Nanobody design against a glycolipid-binding domain

The target is a glycolipid-binding domain-containing protein from Hyphomicrobiales. Its binding site consists mostly of strands and loops, and mixes aromatic side chains with acidic and small polar ones.

Target sequence: MQPVTIYWRRTDVSGLERLSISPTRDTAKGVIINVENGGAEVRHHWQFTDCWQVLKLTMQRCDSKGDYQVQIARQGQGWTVNGKERQDLDGAELVDLSFTPFCNTFPIFRMLNGKLKTAAFDLVYLDGDTLDVSRSRQAYDHLGAGHFRYRDLGLSSGFQAQLRVDSHGLVTSSSNVWK

Starting nanobody: DVQLVESGGGLVQAGGSLRVSCAASGRTVDDISVGWFRQAPGKEREFVAAISGSGGVPYYADSVKGRFTISRDSAKNTVYLQMNSLKPEDTAVYYCAASRSLYGFIGGRGGPFPYWGQGTQVTVSS

Predicted complex (target, then binder):
């Protein structure tokens, strides 16, 4: 099976990403080049199950201030951040990285496979600029034909966006980035 | 570490215009993402508009596109929301919010705005 490769361009700020999903469909890796605020190179590596449940995210950031790494790993019904348990994250189902639309594929794949019209999820949110890890909540509405509505119910409550996805569940456009 | 103070709210007739301001301190507006949200009595908070960093392209909720303009004045460290063609349904408390994350700003992925102002009331009469 061939690896799946996709490229993303931000339309709201200057940034690029290349992401590849392994032929076995259980790992992915991405490289992001952001030029604002002194610039950064971000590499992110995902491990997940056949059902697209995140097991681990490793993010490596290099910028003018140095090199940084954040690891988020599932442990039972909870999560560790850089090896330390975080009870405030217990029960979260998803992991979100602020830099990339790849993380939207996890809930979207679950909704498509389960034929869900709407679903809400608690999540672990990693901000790739600040390196903060926090809890949030989001909802998705399936509008048909690869169209979804994202609704933020947590850290940016009141925000919504429409998404289009390809046959792999990878985002191909977003109304709030698209402009 | 970012403080935000809104001003410029008031009473305006339908069809009129009003500009609200968000004065930032602690960080330059060139290095943060700034968004406007609003909340009417008895309703959920609603995203209005946002802009990130010095090079960011602003974006808007569908309900305000073509009527509202968000802009940044780096010299005054202030973000503005120019509201034109105001309607009674625009009546709300308008909140300025900020994030130190330039790339965590929304692209269908949600991003936090951990810093919030106190809000400014905008009332549109018929």
């Amino acid at each position: 099976m061939q690896p799946v490769t996709i490229y993303w361009r931000r339309t709201d700020v200057s940034g690029l990403e290349r992401l590849s999903i392994s032929p076995t469909r259980d790992t992915a890796k991405g490289v992001i080049i952001n030029v604002e605020n002194g610039g950064a190179e971000v590499r992110h590596h995902w491990q997940f199950t056949d059902c697209w449940q995140v097991l681990k995210l490793t993010m490596q950031r290099c910028d003018s201030k140095g090199d940084y790494q954040v690891q988020i790993a599932r442990q039972g019904q909870g999560w560790t951040v850089n090896g330390k348990e975080r009870q405030d994250l217990d029960g979260a189902e998803l992991v979100d990285l602020s830099f990339t639309p790849f993380c939207n594929t996890f809930p979207i794949f679950r909704m498509l496979n389960g034929k869900l019209k709407t679903a809400a999820f608690d999540l672990v949110y990693l901000d790739g600029d600040t390196l903060d890890v926090s809890r949030s909540r989001q909802a998705y509405d399936h509008l048909g034909a690869g169209h979804f509505r994202y609704r933020d119910l947590g850290l940016s409550s009141g925000f919504q966006a429409q998404l289009r996805v390809d046959s792999h569940g990878l985002v191909t456009s977003s109304s709030n980035v698209w402009k | 570490d970012v403080q935000l103070v809104e001003s410029g709210g008031g009473l305006v007739q339908a069809g009129g215009s009003l500009r609200v301001s968000c004065a930032a301190s602690g960080r330059t507006v060139d290095d943060i993402s700034v968004g406007w949200f609003r909340q009417a009595p008895g309703k959920e908070r609603e995203f209005v508009a946002a802009i990130s960093g010095s090079g960011g392209v602003p974006y808007y909720a569908d309900s305000v596109k073509g009527r509202f303009t968000i802009s940044r004045d780096s010299a005054k460290n202030t973000v503005y929301l120019q509201m034109n063609s105001l309607k009674p349904e625009d009546t709300a408390v308008y909140y300025c919010a900020a994030s130190r994350s330039l790339y965590g700003f929304i692209g269908g992925r949600g991003g936090p705005f951990p810093y919030w102002g106190q809000g400014t009331q905008v009332t549109v009469s018929s």

All structures and binding effects here are computed predictions, not laboratory measurements. Numbering is sequential along each chain and follows no antibody scheme. Substituted residues are the binder's, and their contact partners are the target's.

Initially, the nanobody's CDR3 loop makes most of the contacts, while framework Arg45 and Phe47 meet target Ser157 to Phe159. Each variant is compared with the template, the best design so far, and only improvements are carried forward. Substitutions lie in CDR3 unless noted.

1. G108L replaces a glycine that grazes target Tyr150, Ala161 and Ser174. The variant is expected to be a weaker binder. Leucine reaches Pro101 and Trp178, but the loop may need glycine's small size or flexibility.

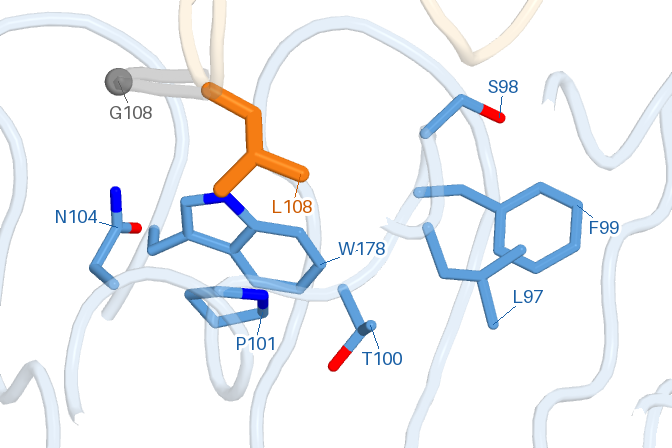
G108L near target Pro101 and Trp178, with the old side chain gray, the new one orange and target residues blue. Throughout, dashed lines are the polar contacts of just the one model drawn; the text goes by what most predictions agree on, which may be fewer bonds.

2. I106Y, R109K and G110L alter an isoleucine near target Asp12, an arginine whose backbone hydrogen-bonds to Tyr150, and a glycine near Asp152. A weaker binder is expected. Tyr106 meets Arg10 and Phe99, Lys109 pairs with Asp96, and Leu110 contacts Phe159. Binder Tyr103 loses hydrogen bonds to Ser14 and Val35, perhaps offsetting these gains.

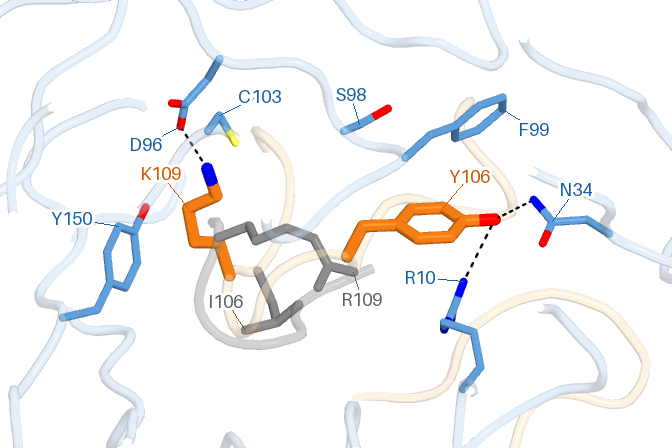
R109K and I106Y with target Arg10, Asp96, Phe99 and Tyr150.

3. G111P replaces a glycine whose backbone hydrogen-bonds to target Ser156. This variant is expected to be a stronger binder and becomes the template. The bond survives, and binder Gly107 and Arg109 gain bonds to Asn104 and Leu97, although some contacts elsewhere disappear. Proline probably steadies a useful loop shape.

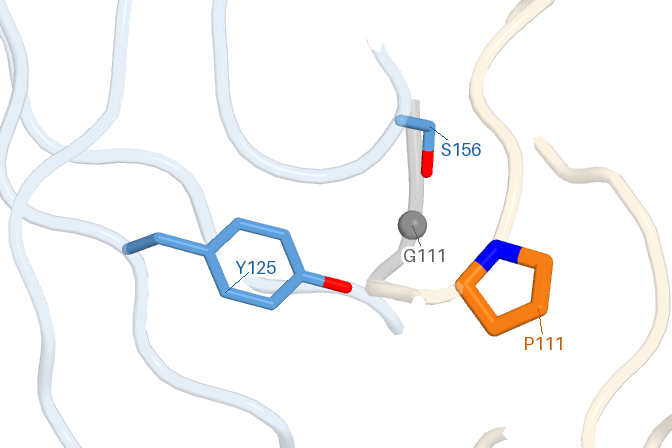
G111P beside target Tyr125 and Ser156.

4. L102Q changes a residue that bonds to target Asp129 through its backbone. Predicted binding is about the same, so the template stays. Glutamine keeps that bond, which plausibly depends little on the side chain.

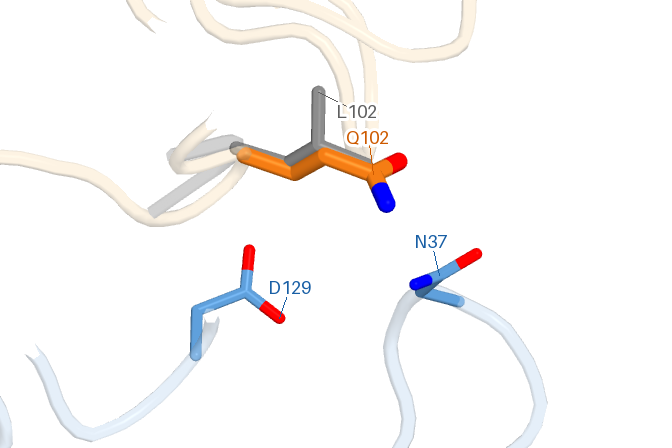
L102Q beside target Asn37 and Asp129.

5. S54K in CDR2 accompanies I106W and G108M. Ser54 skims target Glu36 and Asn37, Ile106 rests against Arg10, Phe99, Thr100 and Trp178, and Gly108 lies near Ser174. The result is expected to be a weaker binder. Lys54 finds no steady partner, Trp106 moves to Phe159, and Met108 contacts Pro101 and Trp178. Bulk at 108 may again contribute.

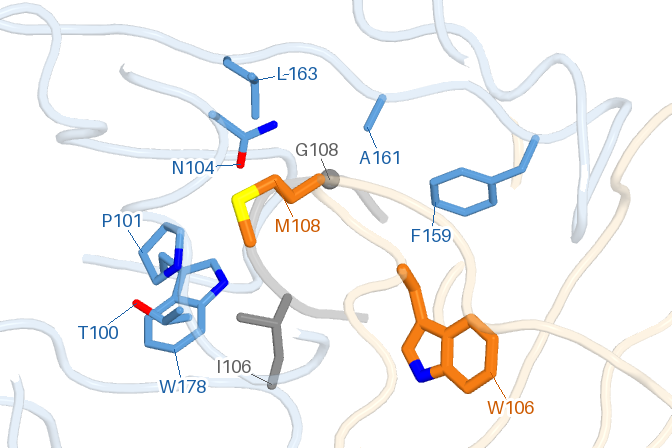
G108M and I106W among target Pro101, Phe159 and Trp178.

6. S54Y in CDR2, G108L and G110F enlarge residues lying lightly against target Glu36, Ser174 and Phe159, respectively. A much weaker binder is expected. Tyr54 has no lasting contact, Leu108 meets Leu163 and Ser174, and Phe110 meets Phe159. Binder Arg109 loses its bonds to the target backbone, suggesting that its enlarged neighbours displace it.

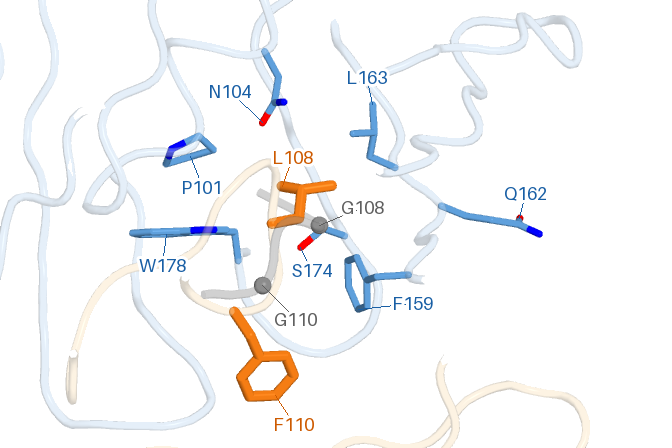
G108L and G110F with target Phe159, Leu163 and Ser174.

7. F105T, G107D and R109K come together. Phe105 lies against target Phe159, Gly107 hydrogen-bonds to Asn104, and Arg109 pairs with Asp96 while bonding to Leu97, Thr100 and Asn104. This variant is expected to be a much weaker binder. Lys109 retains the salt bridge, but Thr105 and Asp107 make only faint contact. The lost packing and hydrogen bonds may both matter.

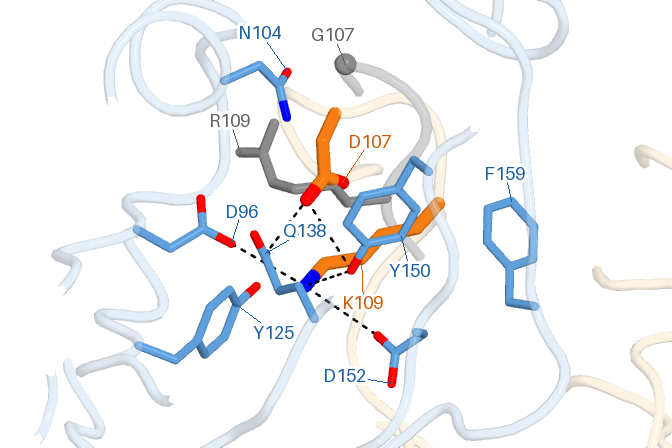
R109K and G107D with target Asp96, Asn104 and Tyr150.

8. G107A adds a methyl group where the binder's backbone bonds to target Asn104. The expectation is a weaker binder. That bond disappears, and alanine only brushes Ser174 and its neighbours. The loop may require a backbone conformation that suits glycine best.

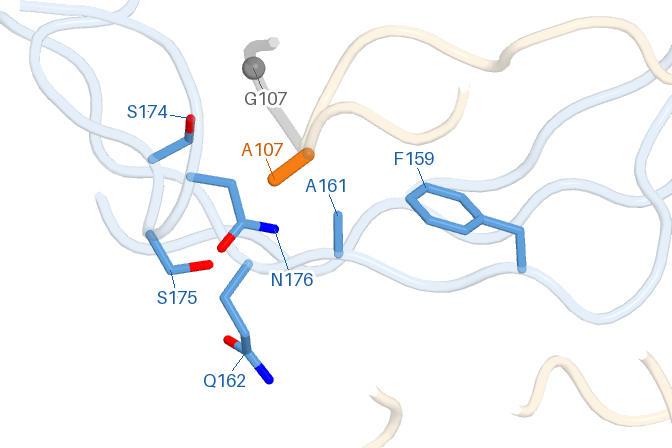
G107A near target Ser174 and Asn176, with the old binder laid onto the new pose.

9. I106Y, R109K and G110L return, now alongside binder Pro111. Here Ile106 contacts target Arg10 and Phe99, Arg109 pairs with Asp96, and Gly110 skims Ser156 and Phe159. Expected to be a stronger binder, this variant becomes the template. Tyr106 hydrogen-bonds to Arg10 and Glu36, and Leu110 settles against Ser156 and Phe159. Lys109 keeps the salt bridge and bonds to Asn104, Gln138 and Tyr140. Only Pro111 distinguishes this sequence from variant 2, so it probably positions the loop to accept these side chains.

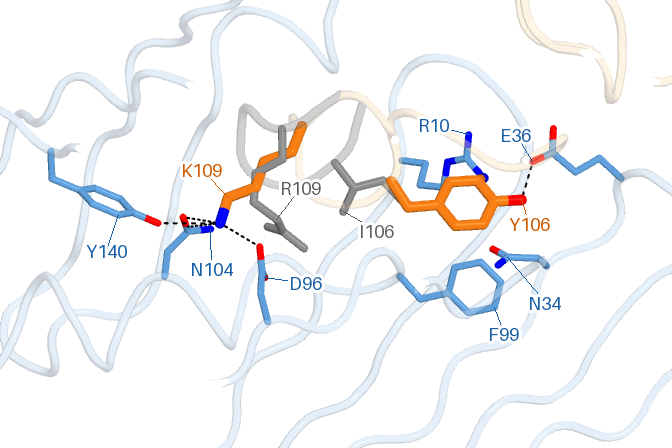
R109K and I106Y with target Arg10, Glu36, Asp96 and Tyr140.

10. S54L in CDR2 joins Y103L and G107I. Ser54 bonds to the backbone of target Asn37, Tyr103 lies against Glu36, Asn37, Phe99 and Asp129, and Gly107 grazes Pro101. The combination is expected to be a much weaker binder. Leu54 reaches Val13 and Glu36, and Ile107 meets Pro101, but Leu103 keeps only Phe99 and Asp129. Losing the ring and the glycine could each be costly.

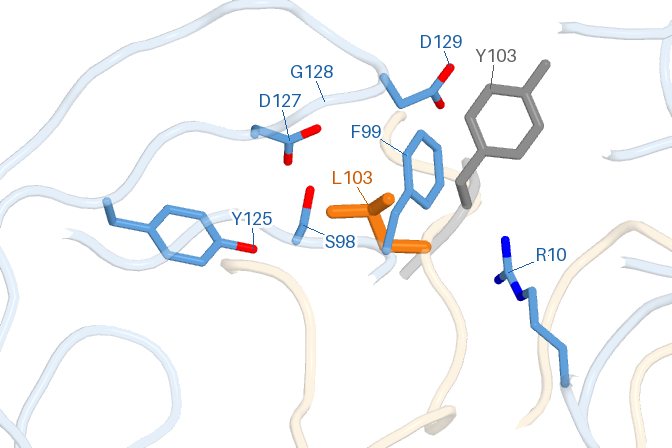
Y103L beside target Phe99 and Asp129.

11. G108P, K109L and P114M replace a glycine near target Ser174, the lysine paired with Asp96, and a proline skimming Leu155. A much weaker binder is predicted. Pro108 contacts Asn104, Tyr150 and Leu163, while Met114 has no steady partner. Leu109 meets Tyr125 and Tyr150 but cannot supply lysine's polar bonds, a likely cost alongside the loss of Gly108.

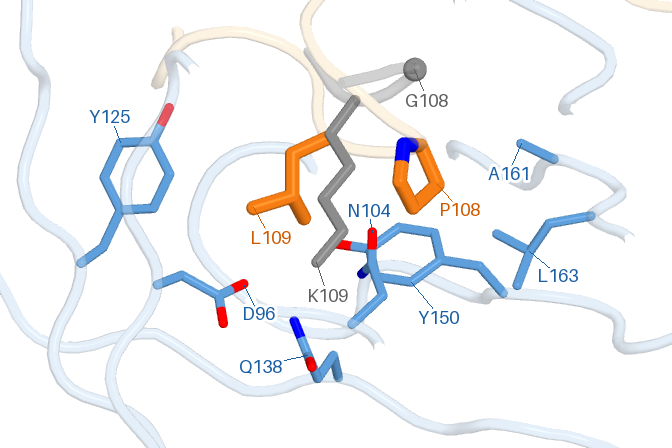
K109L and G108P with target Asp96, Tyr150 and Leu163.

12. S52N changes a CDR2 serine with no steady target contact. The variant is expected to be a comparable binder and is not kept. Asn52 only grazes Glu36, consistent with a peripheral position.

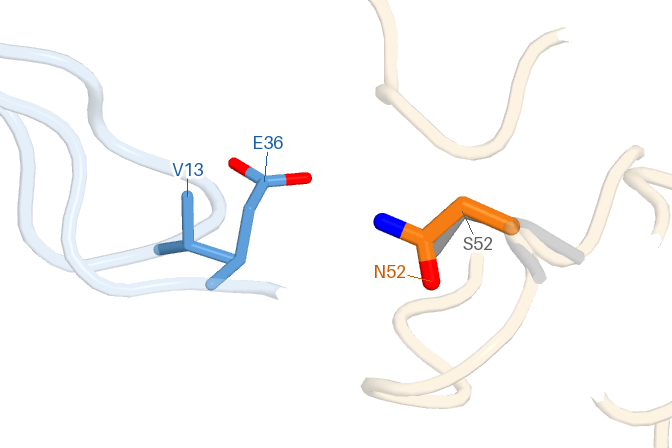
S52N near target Val13 and Glu36.

13. V57Y enlarges a CDR2 valine in light contact with target Asp12 and Val13. Expected binding is essentially unchanged, and the template stands. The ring rests on Val13, apparently adding little.

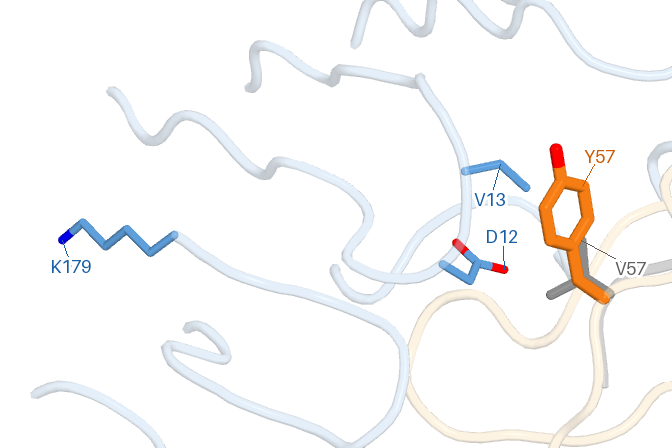
V57Y near target Asp12, Val13 and Lys179.

14. L102Q, F105V and Y106T are combined. Leu102 bonds through its backbone to target Asp129, Phe105 grazes Val177, and Tyr106 bonds to Arg10 and Glu36. This variant is expected to be a stronger binder and becomes the template. Gln102 adds a side-chain bond to Asp129, Val105 fits against Phe159 and Val177, and Thr106 retains only Phe99. Since L102Q alone is neutral on an earlier template, the smaller residues may help the loop fit, though neither is tested separately.

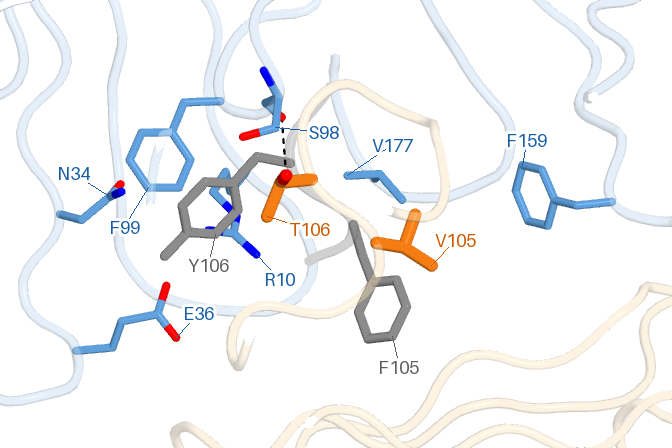
Y106T and F105V with target Phe99, Phe159 and Val177.

15. S101Y, Y103L and L110Q replace a serine bonded to target Asp127, the ring against Phe99, and a leucine against Ser156 and Phe159. The outcome is expected to be a much weaker binder. The complex cannot be modelled reliably, so its new contacts are unknown.

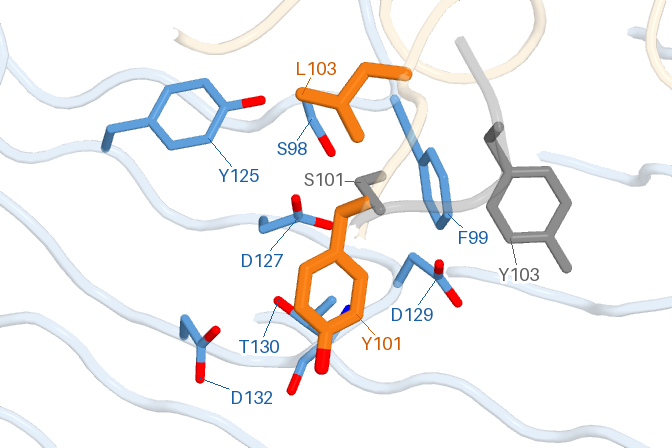
S101Y and Y103L near target Phe99, Asp127 and Asp129, with the variant laid onto the template's pose.

16. F113I changes a residue whose backbone bonds to target Ser156. A much weaker binder is expected. The backbone now bonds to Leu155, while binder Phe37, Ser54 and Ser101 lose contacts with Ser156, Glu36 and Asp127, respectively. Isoleucine branches close to the backbone, which may shift how the nanobody sits.

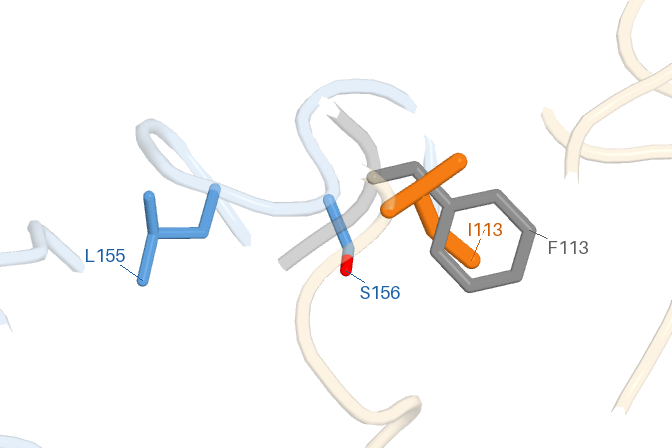
F113I beside target Leu155 and Ser156.

17. Q102S, Y103F and F113L alter residues contacting target Asp129, Phe99 and Ser156, respectively. The variant is expected to be a similarly strong binder, so the template remains. Ser102 still bonds to Asp129, Phe103 preserves the ring contacts, and Leu113 keeps the Ser156 bond. This suggests that neither the hydroxyl at 103 nor the ring at 113 is essential.

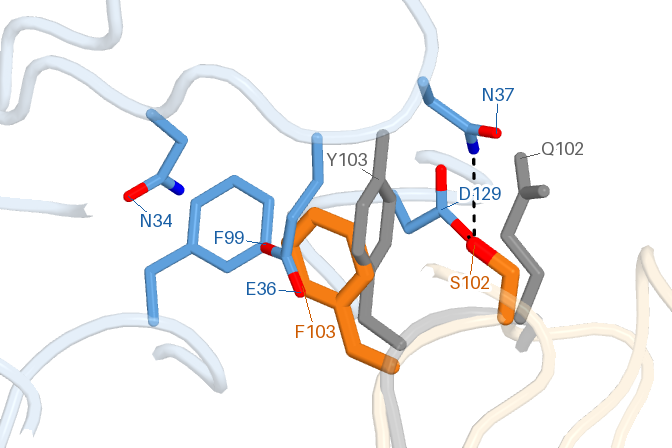
Y103F and Q102S with target Glu36, Asn37, Phe99 and Asp129.

The best design is variant 14, which carries L102Q, F105V, I106T, R109K, G110L and G111P relative to the start. It is expected to be a much stronger binder than the starting nanobody, and its interface is modelled with confidence.

Final sequence: DVQLVESGGGLVQAGGSLRVSCAASGRTVDDISVGWFRQAPGKEREFVAAISGSGGVPYYADSVKGRFTISRDSAKNTVYLQMNSLKPEDTAVYYCAASRSQYGVTGGKLPPFPYWGQGTQVTVSS

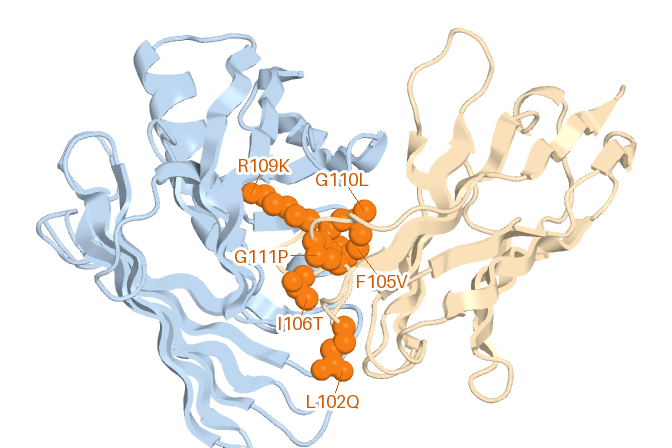
The final complex, with the target pale blue, the binder pale orange and side chains that differ from the start as orange spheres.

Against this target, the predictions favor a CDR3 with glycines at 107 and 108 and proline at 111. With that proline present, they favor a lysine at 109 reaching target Asp96 and its polar neighbours, together with a leucine at 110 against Phe159. Compact Val105 and Thr106, introduced with Gln102, suit the hydrophobic surface of target Phe99, Phe159 and Val177.

The favored interface also keeps an aromatic ring at binder position 103 against Phe99, and binder Arg100, Ser101 and Gln102 facing target Asp132, Asp127 and Asp129. Framework Phe37, Arg45 and Phe47 hold the target loop around Ser157, while phenylalanine or leucine at 113 maintains a backbone bond to Ser156. The predictions disfavor replacing either glycine or placing isoleucine at 113. Leucine at 103 or 109 also looks unfavorable, although that evidence comes only from combined substitutions.